Mutations in a nanobody against riboflavin kinase

The starting design is a 118-residue nanobody modelled against riboflavin kinase from Candidatus Peregrinibacteria. Every structure and binding effect described here is computed rather than measured.

Target sequence: MGIPVPLTFSASAISGAGRGREYGIPTINIDLAAVPEKLQEGIYACFVEIEDNPTRYMGAMHYGPRPVFQDSRACEIHLIDTELSFLPTTVTVTVVQFLRKILNFPSVEALKAQILDDIRQCRGILGAA

Starting nanobody: QWQLVESGGGLVQAGGSLRLSCTASGFTVSFADMGWYRQTAGNEREWVAFIDTDGSTKYADSVKGRFTISRDNAKNTVYLQMNSLKPEDTAVYYCAAKLGPWNRDAHWGQGTPVTVSS

Structure prediction before any mutation:
């Protein structure tokens, strides 16, 4: 079982979002050491705060396995409706709600459609807060 | 559809060289963590080399200094240059791709066999 949400952690951000930019879904990579060990893998709605920035960003967080790099995990956050002009160094993440398990998709188009739906759900969840 | 196709395997004498290719379709290789694995009969797949989305590379100790992973974005292809081959390098070589946590599983090619004769 995973640990309950909501929960908050602070982490270093690693390099900006190259992976999703072509698909319109850039992400921030999060240093895995800061993610609570018992957090269930999945897609989450979260808030992100950047040191020295008063804005609290809405985010869709992807936390899952990284099998190409031996038995490791990765944590990536898409900042909803936001593209940063700088690479943040430290972020504070408030994980609000589990959306779904990580799934396999047959194409980039299917993956993108699901992520856009995840973002829509995140806006609804986080906007109500 | 996601697809990885390996090529370039074959029979080579010890001390020789081979260059393996892995061409992707359905996604762009520079947006994935890409790797090479190998497998001998009766054993689990062994990680060989890795290139991340930033172009950083890592290698298993058994191949450092002999193998080089590289990427050609224009051809949507990842390479494994294998030099100074040894009989111990005999295996089926697999290309693998992972789009971070967005997809649950890695995508694998069908494998290309490499035999290094003494």

Numbering is sequential along each chain, with no antibody scheme. The nanobody's CDR3 sets Pro101 against the target's strands and Trp102 against target Gly20, His62, Leu111 and Ile115. In CDR1, Asp33 forms salt bridges with target Arg19 and Arg66, while binder Tyr37, Phe50, Lys58 and Lys98 meet the target stretch from Pro65 to Phe69. Each step makes one mutation in the template, meaning the best nanobody so far.

Step 1. Pro101 in CDR3 rests against target His62, Tyr63, Gly64, Ala74 and Glu76. Does P101Q compromise binding relative to the template?

Prediction: Yes, it compromises it, so proline stays. The glutamine cannot be placed reliably. Proline's compact ring may fit these strands and stiffen the loop in a way that a flexible, polar side chain cannot.

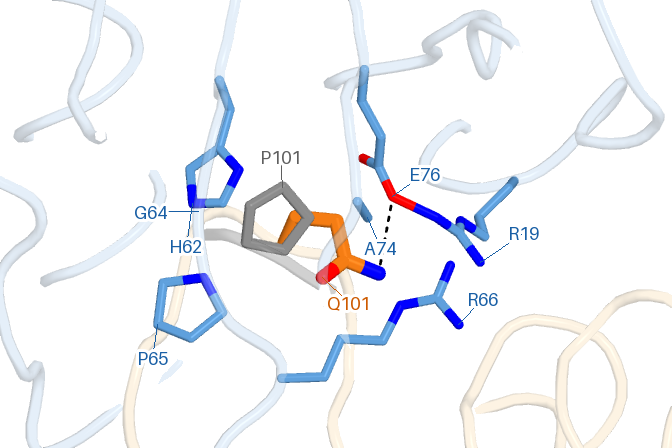
P101Q near target His62, Gly64 and Glu76, with the old side chain gray, the new one orange and target residues blue. These views use one predicted model apiece and draw its polar contacts as dashes; the text goes by what most predictions agree on, which may be fewer bonds.

Step 2. Phe27 in CDR1 only grazes target Val108. Is F27R an upgrade for binding?

Prediction: No, it's a downgrade. The arginine's position is uncertain, and so slight an original contact explains little. The aromatic ring may instead support the shape of CDR1.

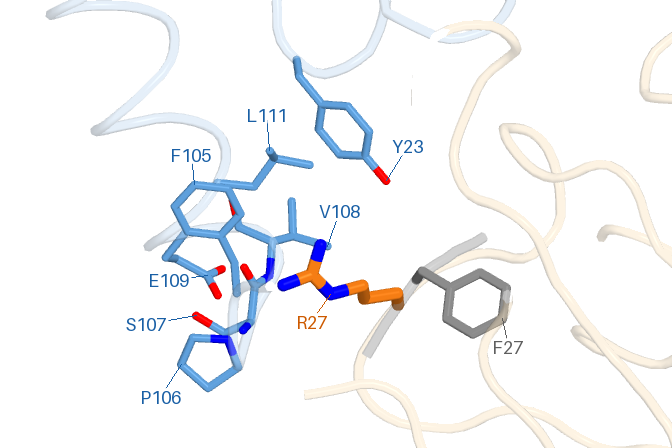
F27R laid onto the earlier design's pose, near target Tyr23, Val108 and Leu111.

Step 3. Ala106 in CDR3 lightly brushes target Pro67 and Val68. Would A106M be worth keeping?

Prediction: No, binding declines with it. No dependable arrangement emerges for the methionine, which may be too long for the space beside this target loop.

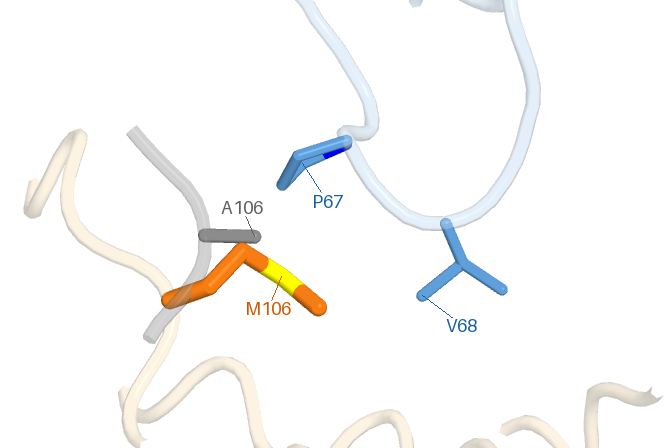
A106M with target Pro67 and Val68.

Step 4. Ala96, at the base of CDR3, makes marginal contact with target Val68. Should A96D take priority when choosing which binders to make?

Prediction: No, binding falls. Where the aspartate sits is unclear, but a charge near a hydrophobic valine could lose its surrounding water without gaining a partner.

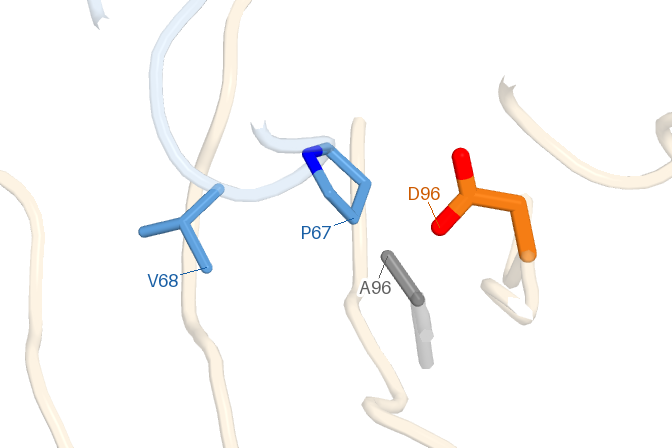
A96D with target Pro67 and Val68.

Step 5. Binder Asp33 pairs its charge with target Arg19 and Arg66. Is binding enhanced by D33E?

Prediction: No, it is essentially unaltered, and the template keeps aspartate. Glutamate preserves both salt bridges and leans on target Arg66 and Val68. Binder Asp52 gains salt bridges to the same arginines, while binder Trp2 loses its hydrogen bond to the backbone of target Phe105. The shared negative charge probably matters more than side-chain length.

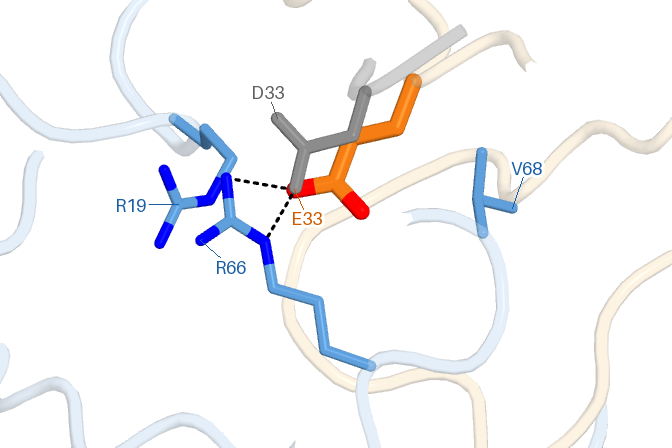
D33E with target Arg19, Arg66 and Val68.

Step 6. Thr53 in CDR2 lies against target Arg19. Does T53W compromise binding?

Prediction: No, it roughly matches the template, which stays as it is. The tryptophan has no well-defined position, so the contacts do not explain why its bulk is tolerated.

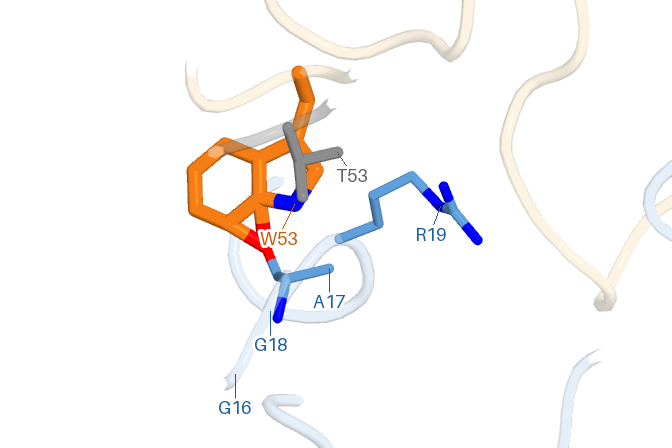
T53W with target Gly16 through Arg19.

Step 7. T53S removes a methyl group from that same threonine beside target Arg19. Is it an upgrade for binding?

Prediction: Yes, it's an upgrade, and T53S enters the template. Serine still touches target Arg19, as binder Trp102 now does too. Binder Phe31 gains a hydrogen bond from its backbone to that arginine and trades contact with target Glu22 for Leu111. The benefit may come from neighbors settling around the arginine, though size alone is a poor explanation, given that tryptophan is tolerated.

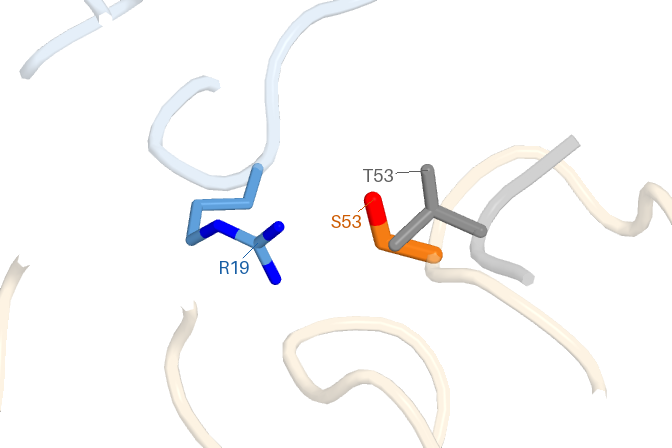
T53S with target Arg19.

Step 8. Phe31 in CDR1 now lies against target Arg19, Gly20, Tyr23 and Leu111, with its backbone hydrogen-bonded to the arginine. If F31E were adopted, would it be worth keeping?

Prediction: No, binding declines on this template. The glutamate cannot be located with confidence. It may give up the ring's packing without securing anything in return.

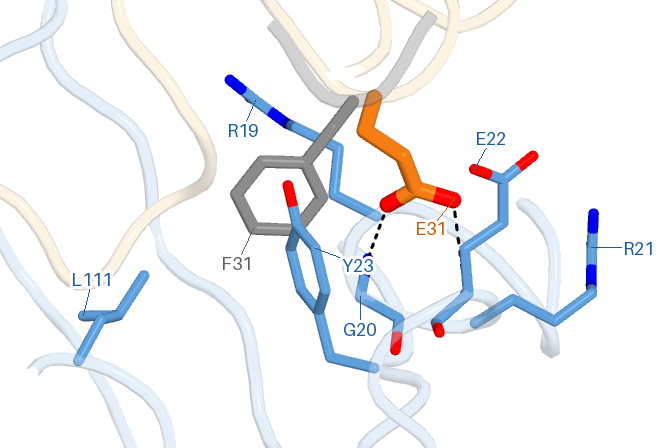
F31E with target Arg19 through Tyr23 and Leu111.

Step 9. Asn103 in CDR3 hydrogen-bonds to the backbone of target Phe105. Should N103V be prioritized?

Prediction: Yes, binding rises, and the template becomes T53S/N103V. Valine gives up the hydrogen bond and nestles against target Asn104 and Leu111. Nonpolar contact with the leucine seems worth more than a polar bond that must compete with water.

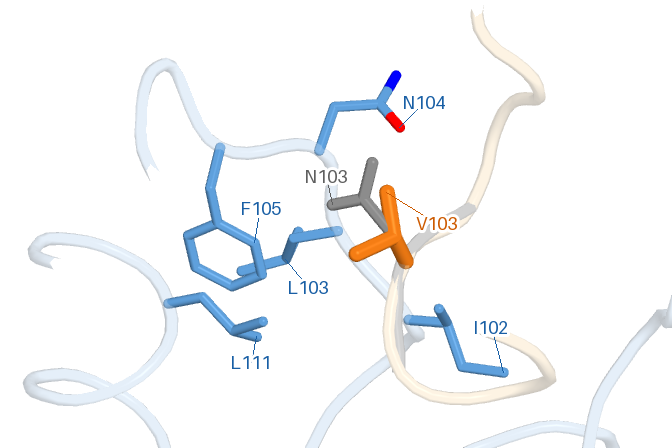
N103V with target Asn104, Phe105 and Leu111.

Step 10. In this template, binder Phe31 touches target Arg19, Glu22 and Tyr23 and retains its backbone hydrogen bond. Is binding enhanced by F31D?

Prediction: No, it is about the same, so phenylalanine stays. Aspartate keeps the bond to target Arg19 and the contact with Tyr23, and adds a hydrogen bond to the backbone of target Gly20. That polar gain plausibly offsets the lost ring packing.

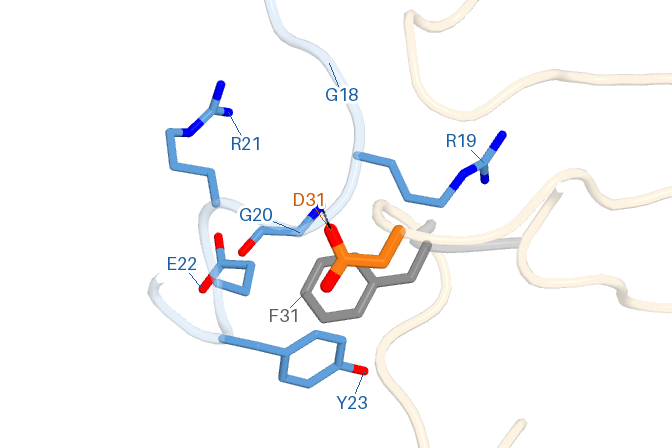
F31D with target Arg19, Gly20, Glu22 and Tyr23.

Step 11. Trp102 in CDR3 sits among target Arg19, Gly20, Tyr23, His62, Leu111 and Ile115, and hydrogen-bonds to target Glu76. Does W102N compromise binding?

Prediction: Yes, severely. There is no trustworthy placement for the asparagine. A small amide is unlikely to fill a site where the broad tryptophan ring spans the target's loop, strand and helices.

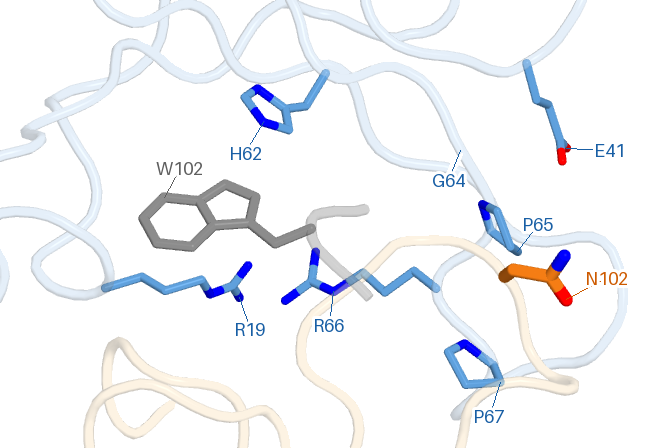
W102N laid onto the earlier design's pose, near target Arg19, His62 and Arg66.

Step 12. Binder Phe31 still rests on target Arg19, Glu22 and Tyr23. Is F31E an upgrade over the T53S/N103V template?

Prediction: Yes, it's an upgrade, and the template becomes F31E/T53S/N103V. Glutamate keeps the backbone bond to target Arg19, hydrogen-bonds to the backbones of target Gly20 and Glu22, and lies against those two residues and Tyr23. Binder Thr28 gains hydrogen bonds to target Tyr23, and binder Lys98 reaches target Arg66.

These gains appear to outweigh the nearby negative charge of target Glu22 and two losses: binder Pro101's contact with target Tyr63, and binder Trp102's bond to target Glu76. Glutamate's extra length may let it reach backbone that aspartate cannot. Only N103V distinguishes this variant from that of step 8, so the predicted benefit depends on position 103, perhaps through how the nanobody seats itself.

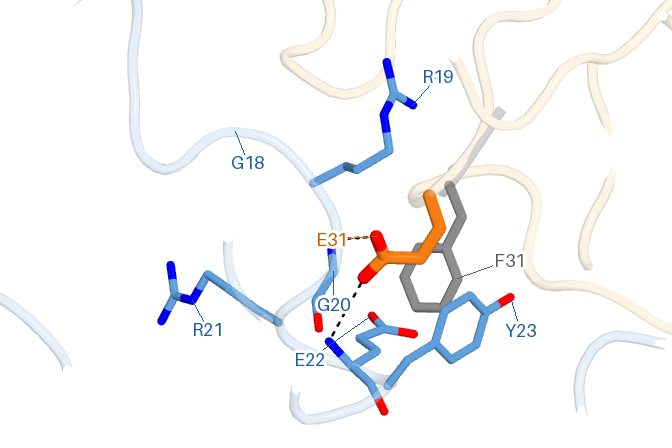
F31E with target Gly18 through Tyr23.

Step 13. Gly35 in CDR1 is just within reach of target Val68. Would G35R be worth keeping?

Prediction: No, binding declines sharply. The arginine's placement is unresolved. Glycine probably leaves room for the target loop, which a long, charged side chain would crowd.

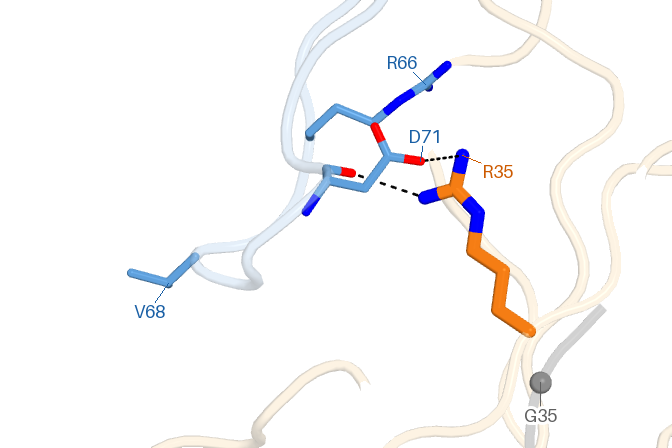
G35R with target Arg66, Val68 and Asp71.

Step 14. Binder Pro101 now meets target His62, Gly64, Ala74 and Glu76. Does P101I deserve priority?

Prediction: No, binding falls. Isoleucine keeps those partners and adds target Pro65, Arg66 and Cys75. However, binder Phe50 loses target Val68, and binder Lys98 loses target Arg66 and Pro67. Extra local contact seems to come at its neighbors' expense, and both replacements tried here suggest that proline's compact shape matters.

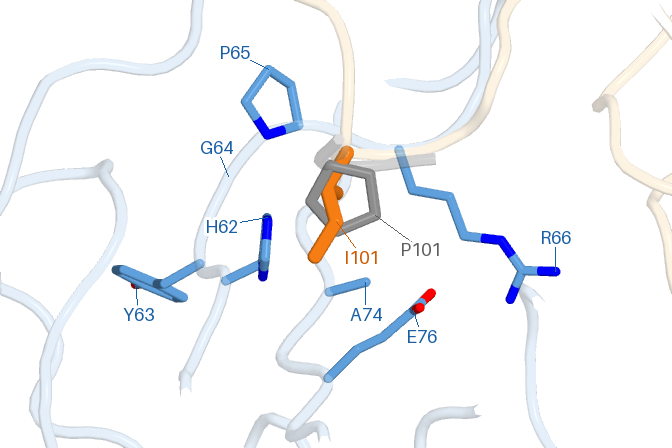
P101I with target His62 through Arg66, Ala74 and Glu76.

Step 15. Thr28 in CDR1 leans on target Tyr23 and hydrogen-bonds to it through both backbone and side chain. Is binding enhanced by T28S?

Prediction: No, it is essentially unaltered, and threonine stays. Serine retains only the backbone bond to the tyrosine and offers its hydroxyl to target Glu22, apparently an even exchange.

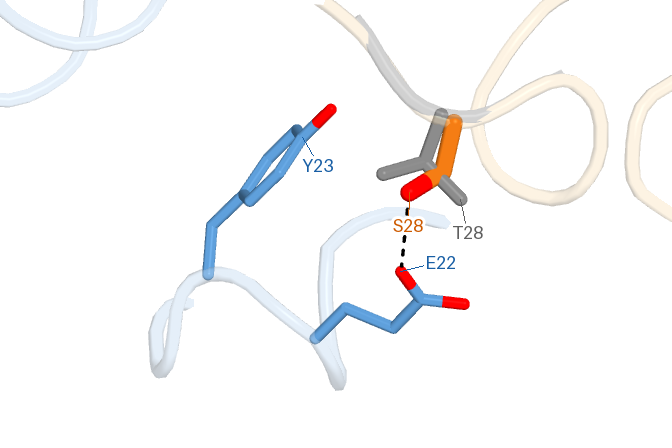
T28S with target Glu22 and Tyr23.

Step 16. Binder Val103 sits against target Leu111. Does V103S compromise binding?

Prediction: Yes, by a large margin. Serine loses the leucine and only skims target Ile102 through Phe105. New hydrogen bonds from binder Thr28 to target Glu22 and from binder Trp102 to target Glu76 do not make up for it. With both asparagine and serine ranking below valine, this position seems to favor a nonpolar side chain.

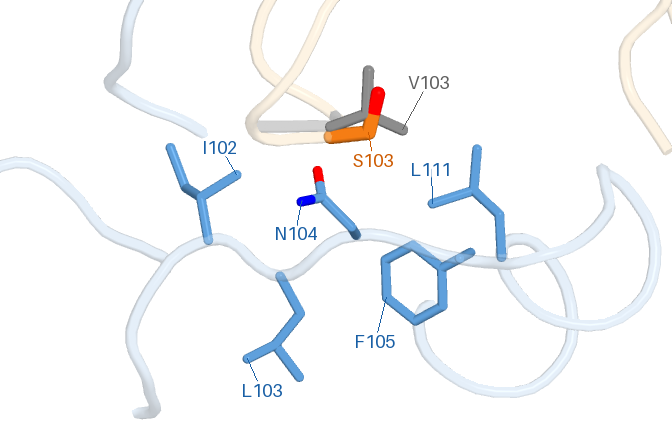
V103S with target Ile102 through Phe105 and Leu111.

Step 17. Binder Gly35 still makes only faint contact with target Val68. Is G35F an upgrade for binding?

Prediction: No, it's a steep downgrade. The ring presses on target Pro67 and Val68, and binder Pro101 regains target Tyr63. However, binder Thr28 loses its side-chain bond to target Tyr23, and binder Lys98 loses target Arg66. As with arginine, added bulk probably disturbs the wider fit.

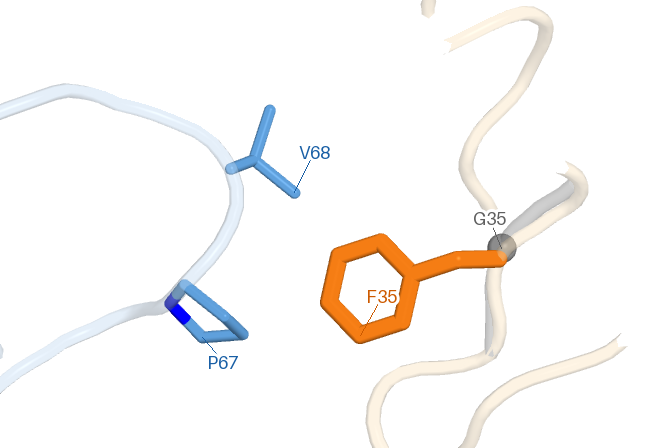
G35F with target Pro67 and Val68.

The best design in the series is F31E/T53S/N103V. Its predicted binding is far better than that of the starting design, and its interface is modelled with moderate confidence.

Final nanobody: QWQLVESGGGLVQAGGSLRLSCTASGFTVSEADMGWYRQTAGNEREWVAFIDSDGSTKYADSVKGRFTISRDNAKNTVYLQMNSLKPEDTAVYYCAAKLGPWVRDAHWGQGTPVTVSS

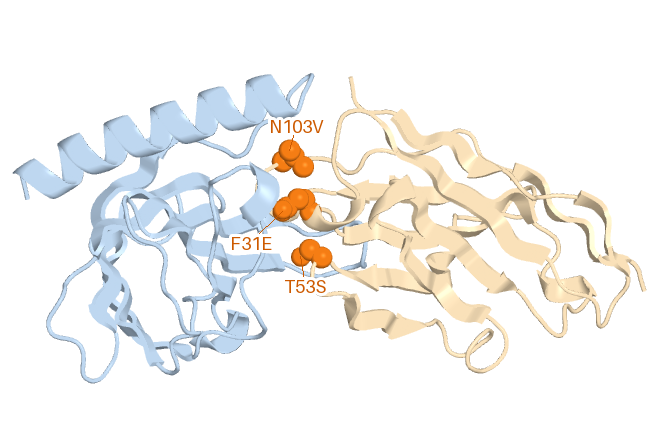
The final complex, with the target pale blue, the nanobody pale orange and the F31E/T53S/N103V side chains as orange spheres.

Against this target, the predictions favor a CDR3 with compact Pro101 on the strands, large aromatic Trp102 reaching target His62, Leu111 and Ile115, and nonpolar Val103 beside target Leu111. They favor small, polar Ser53 next to target Arg19, and Glu31 bonding to the backbone of target Gly20 and Glu22, provided the binder also carries Val103. Either acidic residue serves at binder position 33, facing target Arg19 and Arg66, and either threonine or serine serves at 28. Binder Trp2, Tyr37, Phe50, Lys98, Arg104 and Asp105 also contribute to the modelled interface, though no step tests them.

The predictions disfavor bulk at binder positions 35 and 106, an acid at 96, arginine at 27, glutamine or isoleucine at 101, and small polar residues at 102 or 103. The largest predicted losses come from filling the space at binder Gly35, shrinking Trp102 or replacing Val103 with serine.